Scientist: The target is a UvrD-like helicase C-terminal domain-containing protein from Bacillales: MLNRLGIICKTETQADQLYDELKQSVTLTKLSKSSETFDVGITITTVQLAKGLEFDEVIIPYANAQVYKSEFDKSLLYIATTRAMHRLTILHEKANLSPLITDRSEEEHP

The starting binder is a nanobody: QVQLVESGGGLVQAGGSLRLSCAASGSISSFLLIGWYRQAPGKQRELVAAILGGSNINYADSVKGRFTLSRDNAKNTVYLQMNSLKPEDTAVYYCNVRSQGSYWGQGTQVTVSS

Here is the predicted structure of the unmutated complex.
């Protein structure tokens, strides 16, 4: 059943860094704008490139307050979270989860 | 930010079994990667087994079929069941988590006698 895992980063720099760190441990593909299809397996990409795609499971790394903080970032999170058909995992530093994920309203940052 | 407590190492005869535990502060289902590395004297640290995301588990070729990685989310603990141990498995085993950074346990010694 679960056969497409998407790791969806906010920025290309985050995706590149994470891809480099993970490629020695797991087999994964970094999605590019020139990709016409994407296969079963683990895909790392950005929110923009993931728009319109569907994954069985989505992981959103770096969901810290300092990464996702603006009103525009709310729309990015909506896009990223709605790519998941079956499972969503949101990763953040302890006590540093972006308030945009928990409240979805105006909020203070520490 | 992540505290890791390893246990379960020791001395065992070749062909024997050990079960390593790594208890983490916080939910283990919230890490990008959690698993085990090992380092034998004079060698580089190498991946043994790791869980990526919800259900993706990767094993080093040298341990496939002998080692099993599992987790208990209620106890925030990941386990490495090591069966059919060989002298070549002798190493310090380190628990590792990756979230926004990488955190390592202190290591637990596994010694397999022939």
């Amino acid at each position: 059943m679960l056969n497409r895992l998407g790791i969806i980063c906010k920025t290309e720099t985050q995706a590149d860094q994470l891809y480099d760190e993970l490629k020695q441990s797991v087999t994964l593909t970094k999605l590019s704008k020139s990709s016409e299809t994407f296969d079963v397996g683990i895909t790392i990409t950005t929110v923009q490139l993931a728009k319109g795609l569907e994954f069985d499971e989505v992981i959103i790394p770096y969901a810290n307050a300092q990464v996702y903080k603006s009103e525009f970032d709310k729309s990015l999170l909506y896009i990223a979270t709605t790519r998941a058909m079956h499972r969503l995992t949101i990763l953040h530093e302890k006590a540093n989860l972006s308030p945009l994920i928990t409240d979805r309203s105006e909020e203070e940052h520490p | 930010q992540v505290q890791l407590v390893e246990s379960g190492g020791g001395l065992v005869q070749a062909g024997g079994s050990l079960r390593l535990s790594c208890a983490a502060s916080g939910s283990i289902s919230s890490f990008l990667l959690i698993g085990w590395y090992r380092q034998a004297p004079g060698k580089q640290r190498e991946l043994v087994a790791a869980i990526l995301g919800g259900s993706n588990i990767n094993y080093a070729d040298s341990v496939k079929g002998r080692f099993t990685l599992s987790r208990d989310n209620a106890k925030n603990t990941v386990y490495l069941q090591m069966n059919s141990l060989k002298p070549e498995d002798t190493a310090v085993y380190y628990c590792n988590v990756r979230s926004q950074g990488s955190y390592w346990g202190q290591g637990t010694q596994v010694t397999v006698s022939s």

With each chain numbered sequentially, not by an antibody scheme, how does it sit?

Colleague: Binder Leu32 in CDR1 rests against target Leu18, Leu22, Ile59 and Leu91. CDR2 covers target Val26 and Ile42 and hydrogen-bonds to Glu57, while framework Leu47 meets target Ser25. CDR3 reaches target Glu21, Tyr62 and Glu93. All structures and binding effects here are computed predictions, not experimental findings.

Scientist: Each step mutates the parent, the best binder so far. First comes phenylalanine in place of Leu52, which contacts target Leu22, Val26 and Ile42, with glutamate in place of Arg98, which salt-bridges to target Glu21. True or false: predicted binding changes very little.

Colleague: False; it deteriorates, and no reliable pose emerges. Glutamate may repel Glu21, or the ring may fit poorly.

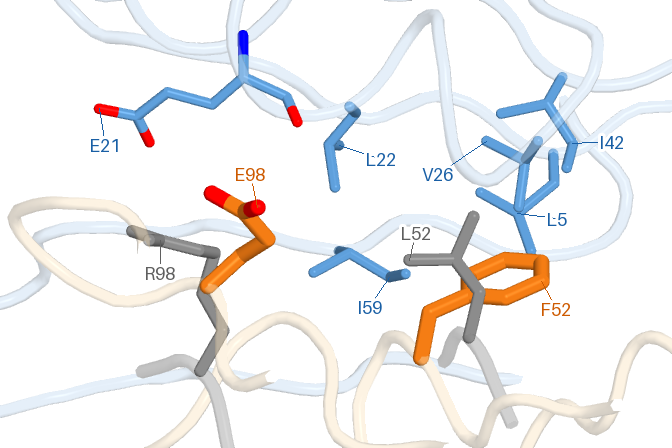
Phenylalanine 52 and glutamate 98 near target Glu21 and Ile42, with old side chains gray, new ones orange and target residues blue. Only one of the repeated predictions is pictured each time, with dashes for its possible hydrogen bonds; the text goes by what most predictions agree on, which may be fewer bonds.

Scientist: Take methionine in place of Phe31, which grazes target Leu91, and lysine in place of Asn58, which lies against target Val26. Is the modelled binder stronger or weaker?

Colleague: Neither, so the parent stays. Methionine still grazes Leu91 and lysine only brushes Ile42, suggesting both positions are peripheral.

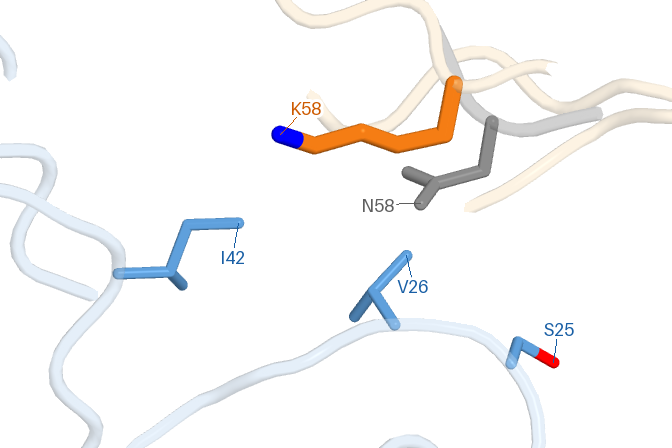
Lysine in place of Asn58, with target Ser25, Val26 and Ile42.

Scientist: Asn56 in CDR2 skims target Ile42. Does predicted binding get worse or better with tyrosine in place of Asn56?

Colleague: Better, most likely, and this becomes the parent. Tyrosine lies across target Leu5, Gly41 and Ile42, probably burying nonpolar surface that the small, polar asparagine leaves exposed.

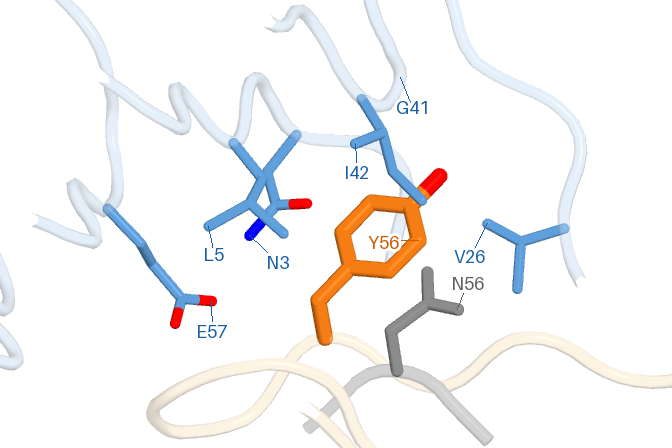
Tyrosine in place of Asn56, with target Leu5, Gly41 and Ile42.

Scientist: Leu52 now contacts target Val26 and Ile42. True or false: glycine in place of Leu52 costs predicted binding.

Colleague: True, a great deal is lost, and the pose becomes uncertain. Removing the side chain probably leaves a gap in the hydrophobic contact and loosens CDR2.

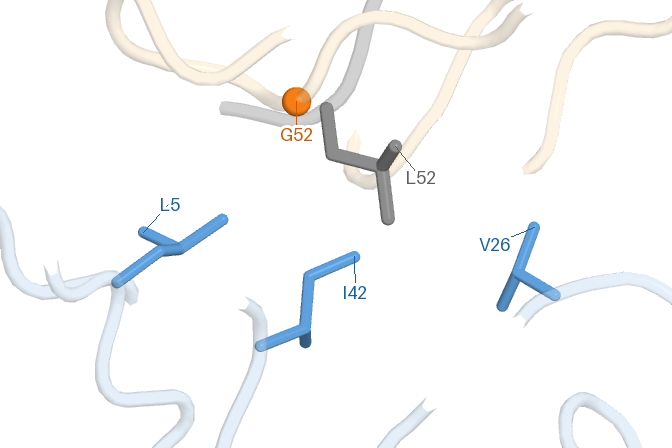
Glycine in place of Leu52, with target Leu5, Val26 and Ile42.

Scientist: Ser29 has no lasting contact, while Leu32 sits among target Leu18, Leu22, Ile59 and Leu91. Real talk: is glutamate in place of Ser29, with phenylalanine in place of Leu32, bad news?

Colleague: Yes, predicted binding suffers. Glutamate grazes target Thr89, phenylalanine trades Leu18 for Ile7, and binder Asn58 slips off Val26. The ring may be too bulky for this patch, though either mutation could be responsible.

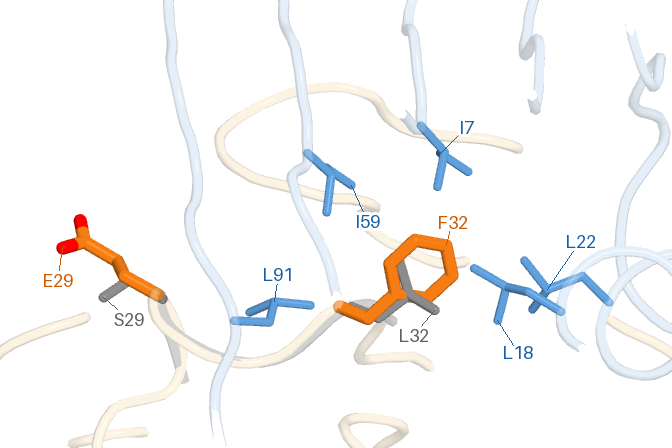
Phenylalanine 32 and glutamate 29, with target Ile7, Leu18 and Leu22.

Scientist: Ser55 hydrogen-bonds to target Glu57, partly through backbone. True or false: glycine in place of Ser55 leaves modelled binding almost unchanged.

Colleague: False; it deteriorates. Position 55 loses its hold and the pose shifts. Binder Leu32 leaves Ile59, Leu52 leaves Val26, and the Arg98 salt bridge breaks. Flexible glycine may unsettle a turn that positions the nanobody.

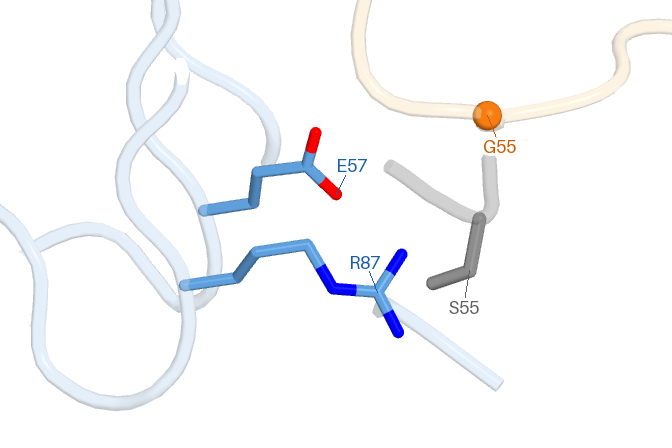
Glycine in place of Ser55, with target Glu57 and Arg87.

Scientist: Consider phenylalanine in place of Leu32, alanine in place of Tyr56 and arginine in place of Asn58. The originals cover the target's Leu22 patch, Leu5 patch and Val26, respectively. Stronger or weaker in the prediction?

Colleague: Much weaker, without a dependable pose. Losing tyrosine's broad contact while crowding position 32 is a plausible cause, but the effects can't be separated.

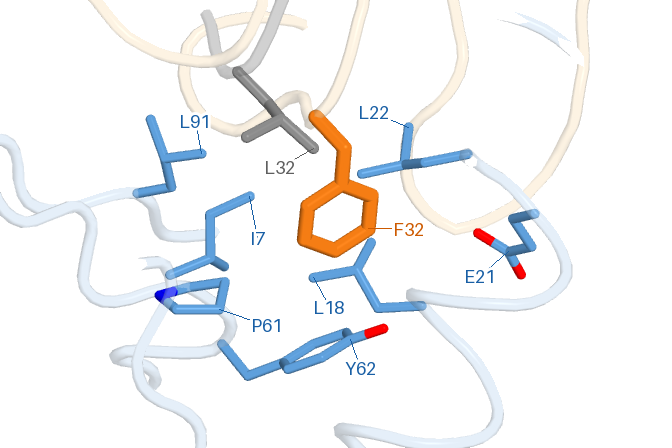
Phenylalanine in place of Leu32, with target Leu18, Leu22 and Leu91.

Scientist: Ser30 brushes target Leu91, and Asn58 still meets target Val26. Is predicted binding worse or better with asparagine in place of Ser30 and aspartate in place of Asn58?

Colleague: Better, most likely, and both carry forward. Asparagine skims target Ile90 and Leu91, aspartate skims Val26 and Thr27, and binder Leu52 loses Val26. These light contacts don't explain the gain.

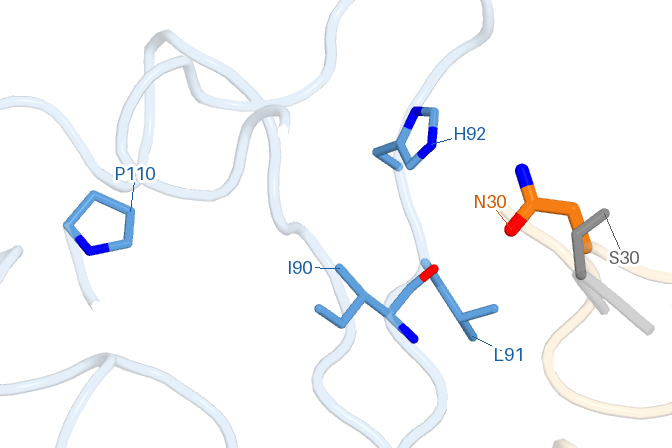
Asparagine in place of Ser30, with target Ile90, Leu91 and His92.

Scientist: Leu33 lightly touches target Leu22 and Val26, and Gly53 lies near target Glu57, Ile59 and Thr89. True or false: valine in place of both Leu33 and Gly53 costs predicted binding.

Colleague: True, and heavily; no convincing pose remains. Position 53 may lack room for a branched side chain, though the other valine could contribute.

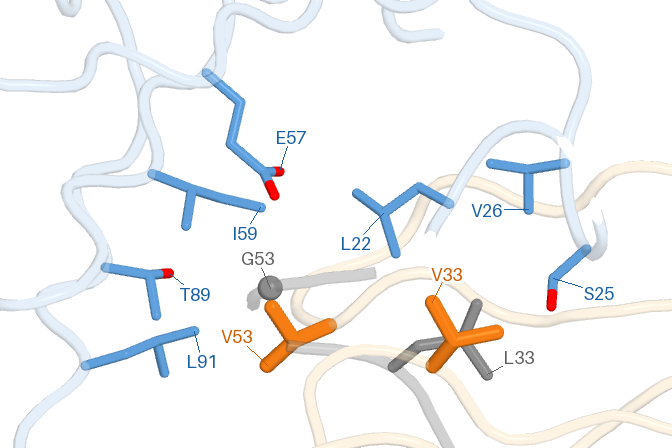
Valines at 33 and 53, with target Leu22, Glu57 and Ile59.

Scientist: Try methionine in place of Leu52, histidine in place of Gly53 and leucine in place of Tyr56. Leu52 contacts target Ile42, Gly53 skims the target's strands, and Tyr56 covers Leu5 and Ile42. Is that bad news?

Colleague: Yes, predicted binding suffers badly, and the placement is unclear. Keeping 52 and 56 hydrophobic isn't enough here, perhaps because their shapes matter or histidine crowds the strands.

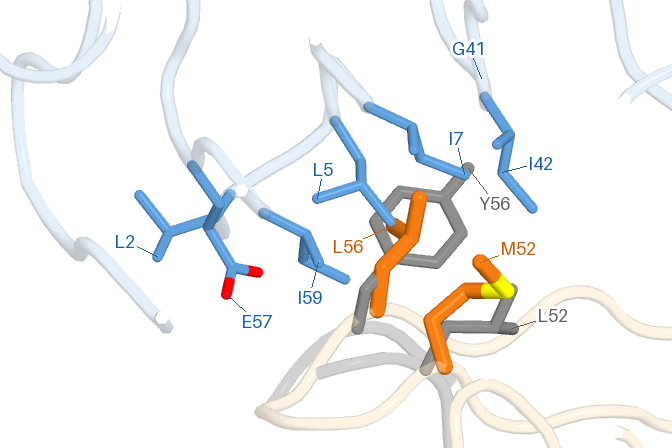
Leucine 56 and methionine 52, with target Leu5 and Ile42.

Scientist: Asn30 brushes target Ile90 and Leu91. True or false: arginine in place of Asn30 hardly changes predicted binding.

Colleague: True, so asparagine stays. Arginine also grazes target Thr89, while binder Tyr37 loses a hydrogen bond to Ser25 and Arg98 sits less snugly against Glu21. This edge position probably has room for a long side chain.

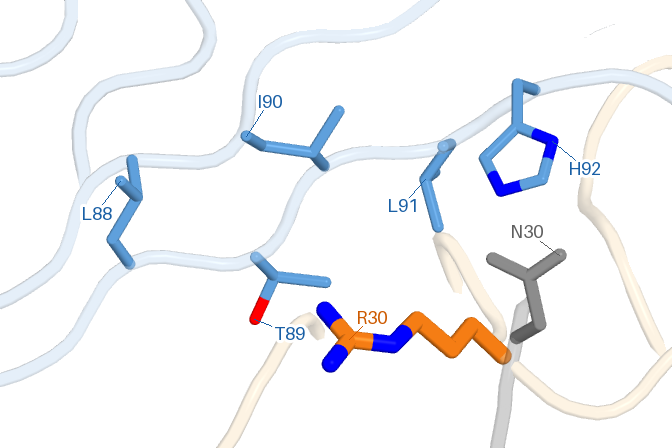
Arginine in place of Asn30, with target Thr89, Ile90 and Leu91.

Scientist: Leu32 still fills its hydrophobic patch, and Ser55 now hydrogen-bonds to target Glu57 and Arg87. With glycine in place of Leu32 and arginine in place of Ser55, is the modelled binder stronger or weaker?

Colleague: Far weaker, with no trustworthy pose. Glycine presumably empties the patch, while arginine may crowd or repel Arg87. Either could suffice.

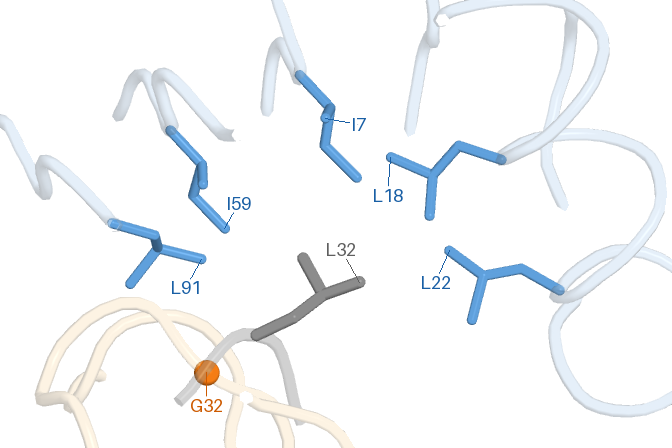
Glycine in place of Leu32, overlaid on the parent's pose, with target Leu18, Leu22 and Ile59.

Scientist: Leu52 rests on target Ile42. Does predicted binding get worse or better with glutamine in place of Leu52?

Colleague: Much worse, most likely, and no pose is credible. Glutamine is similar in size but polar, so filling the space seems insufficient. A buried amide needs hydrogen-bond partners, which a nonpolar surface is unlikely to supply.

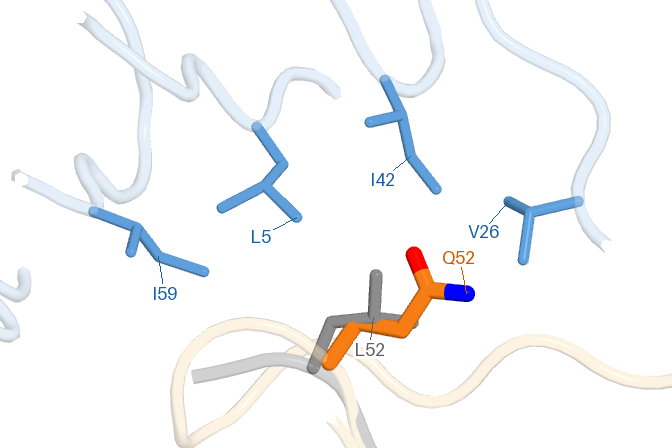
Glutamine in place of Leu52, overlaid on the parent's pose, with target Leu5, Val26 and Ile42.

Scientist: True or false: threonine in place of Ser55, the partner of target Glu57 and Arg87, costs predicted binding.

Colleague: False; binding is retained, and the parent stays. Threonine keeps the backbone bond to Glu57 and leans on target Leu2 and Arg87, though the other hydrogen bonds disappear. The backbone bond may matter most, or the added packing may compensate.

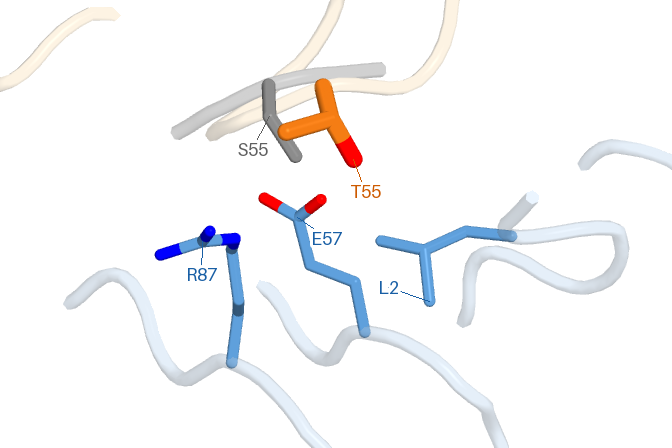
Threonine in place of Ser55, with target Leu2, Glu57 and Arg87.

Scientist: Take tyrosine in place of Leu52, glutamine in place of Ser55 and lysine in place of Arg98. The originals hold target Ile42, the Glu57 and Arg87 pair, and Glu21, respectively. Frankly, is this bad news?

Colleague: Yes, predicted binding falls sharply. Tyrosine reaches target Leu5, Val26 and Ile42, but glutamine only skims Glu57 and Arg87, and lysine rests on Leu22 without the salt bridge. The lost polar links may outweigh the wider packing.

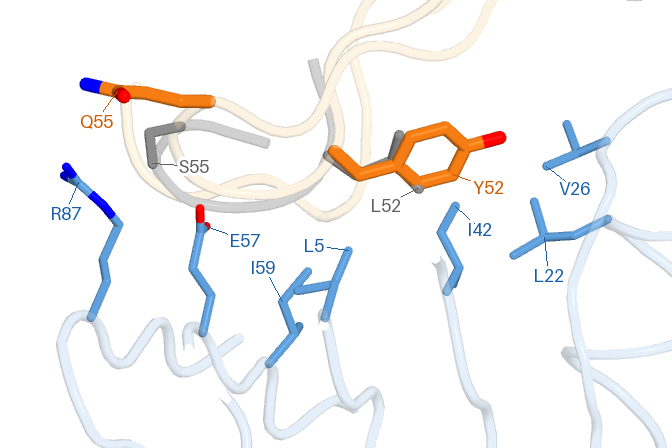
Tyrosine 52 and glutamine 55, with target Ile42, Glu57 and Arg87.

Scientist: Gly53 skims target Glu57, Ile59 and Thr89. True or false: glutamate in place of Gly53 makes little predicted difference.

Colleague: False; binding deteriorates severely, with no settled pose. This mutation stands alone, so position 53 matters despite its faint contacts. Any side chain may be too large there, and a negative charge near Glu57 could add repulsion.

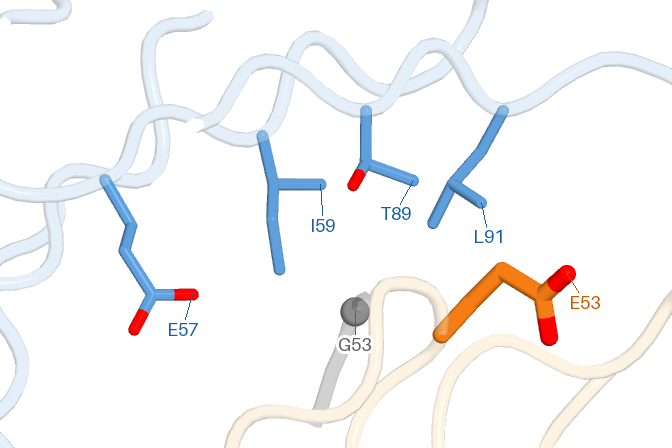
Glutamate in place of Gly53, with target Glu57, Ile59 and Thr89.

Scientist: Consider leucine in place of Gly53, asparagine in place of Gly54 and arginine in place of Tyr56. Gly53 skims those same residues, Gly54's backbone bonds to target Glu57 and Thr89, and Tyr56 covers Leu5 and Ile42. Stronger or weaker, as modelled?

Colleague: Far weaker, and the pose is unresolved. That fits a tight turn needing glycine, though putting a charge on tyrosine's nonpolar patch may also hurt.

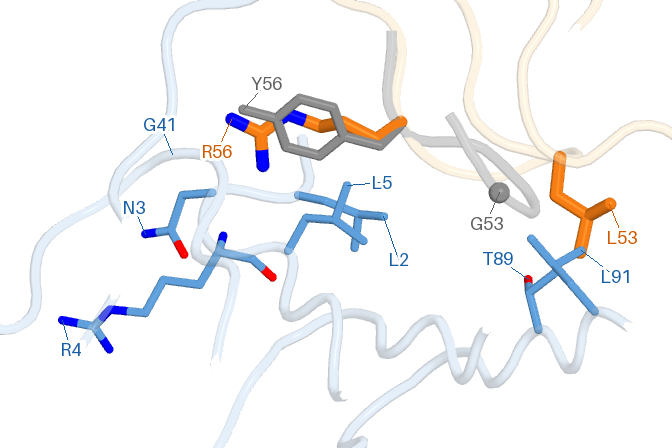
Arginine 56 and leucine 53, overlaid on the parent's pose, with target Leu5, Gly41 and Thr89.

Scientist: Phe31 grazes target Leu91, Leu33 grazes Leu22 and Val26, and Gln100 lies against Glu93. Is predicted binding worse or better with asparagine in place of Phe31, methionine in place of Leu33 and glutamate in place of Gln100?

Colleague: Better, most likely, and all are kept. Asparagine brushes target Thr89 and Leu91, methionine brushes Leu22, and glutamate meets His92 as well as Glu93. The histidine contact may help, but no single mutation can take the credit.

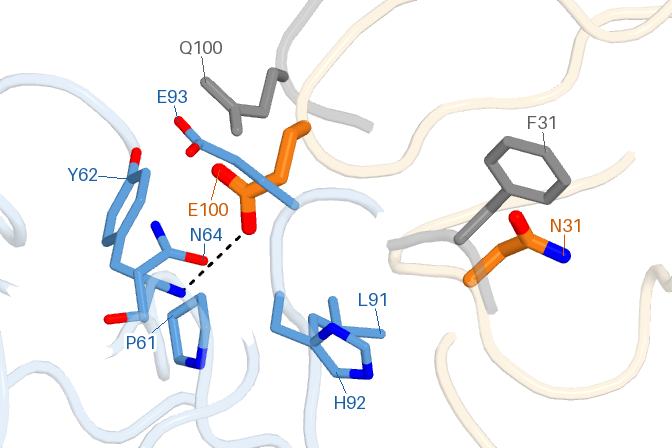
Glutamate 100 and asparagine 31, with target Leu91, His92 and Glu93.

Scientist: Which design is best overall?

Colleague: The one from that step: QVQLVESGGGLVQAGGSLRLSCAASGSISNNLMIGWYRQAPGKQRELVAAILGGSYIDYADSVKGRFTLSRDNAKNTVYLQMNSLKPEDTAVYYCNVRSEGSYWGQGTQVTVSS

It carries Asn30, Asn31, Met33, Tyr56, Asp58 and Glu100. It is predicted to bind far better than the start, with moderate confidence in the interface.

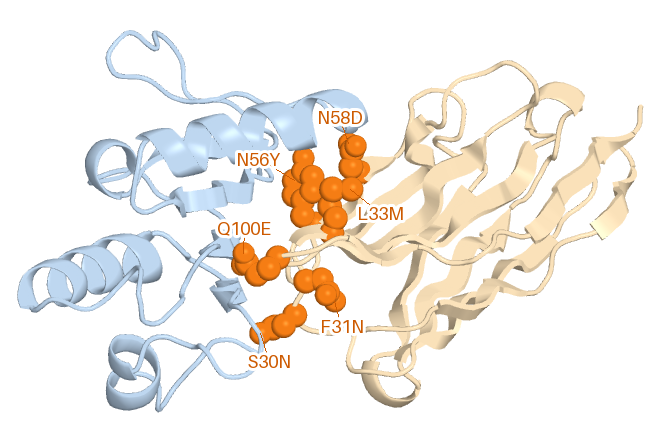
The final complex, target pale blue and binder pale orange, with side chains that differ from the start as orange spheres.

Scientist: What does this target want from a binder?

Colleague: The predictions favor nonpolar side chains that fit closely: leucine at binder position 32 against target Leu22, Ile59 and Leu91, and leucine at 52 and tyrosine at 56 over target Leu5 and Ile42. They favor a compact CDR2 turn, with glycine at 53, probably also at 54, and serine or threonine at 55 bonding through its backbone to target Glu57. Binder Arg98 pairs with target Glu21, while framework Tyr37 and Leu47 meet target Ser25. Binder positions 30, 31, 58 and 100 appear more forgiving.

The predictions argue against glycine or glutamine at 52, glycine at 55 and glutamate at 53. Other side chains at 53, long ones at 55 and replacements for Leu32 or Arg98 also look risky, though that evidence comes only from combined mutations.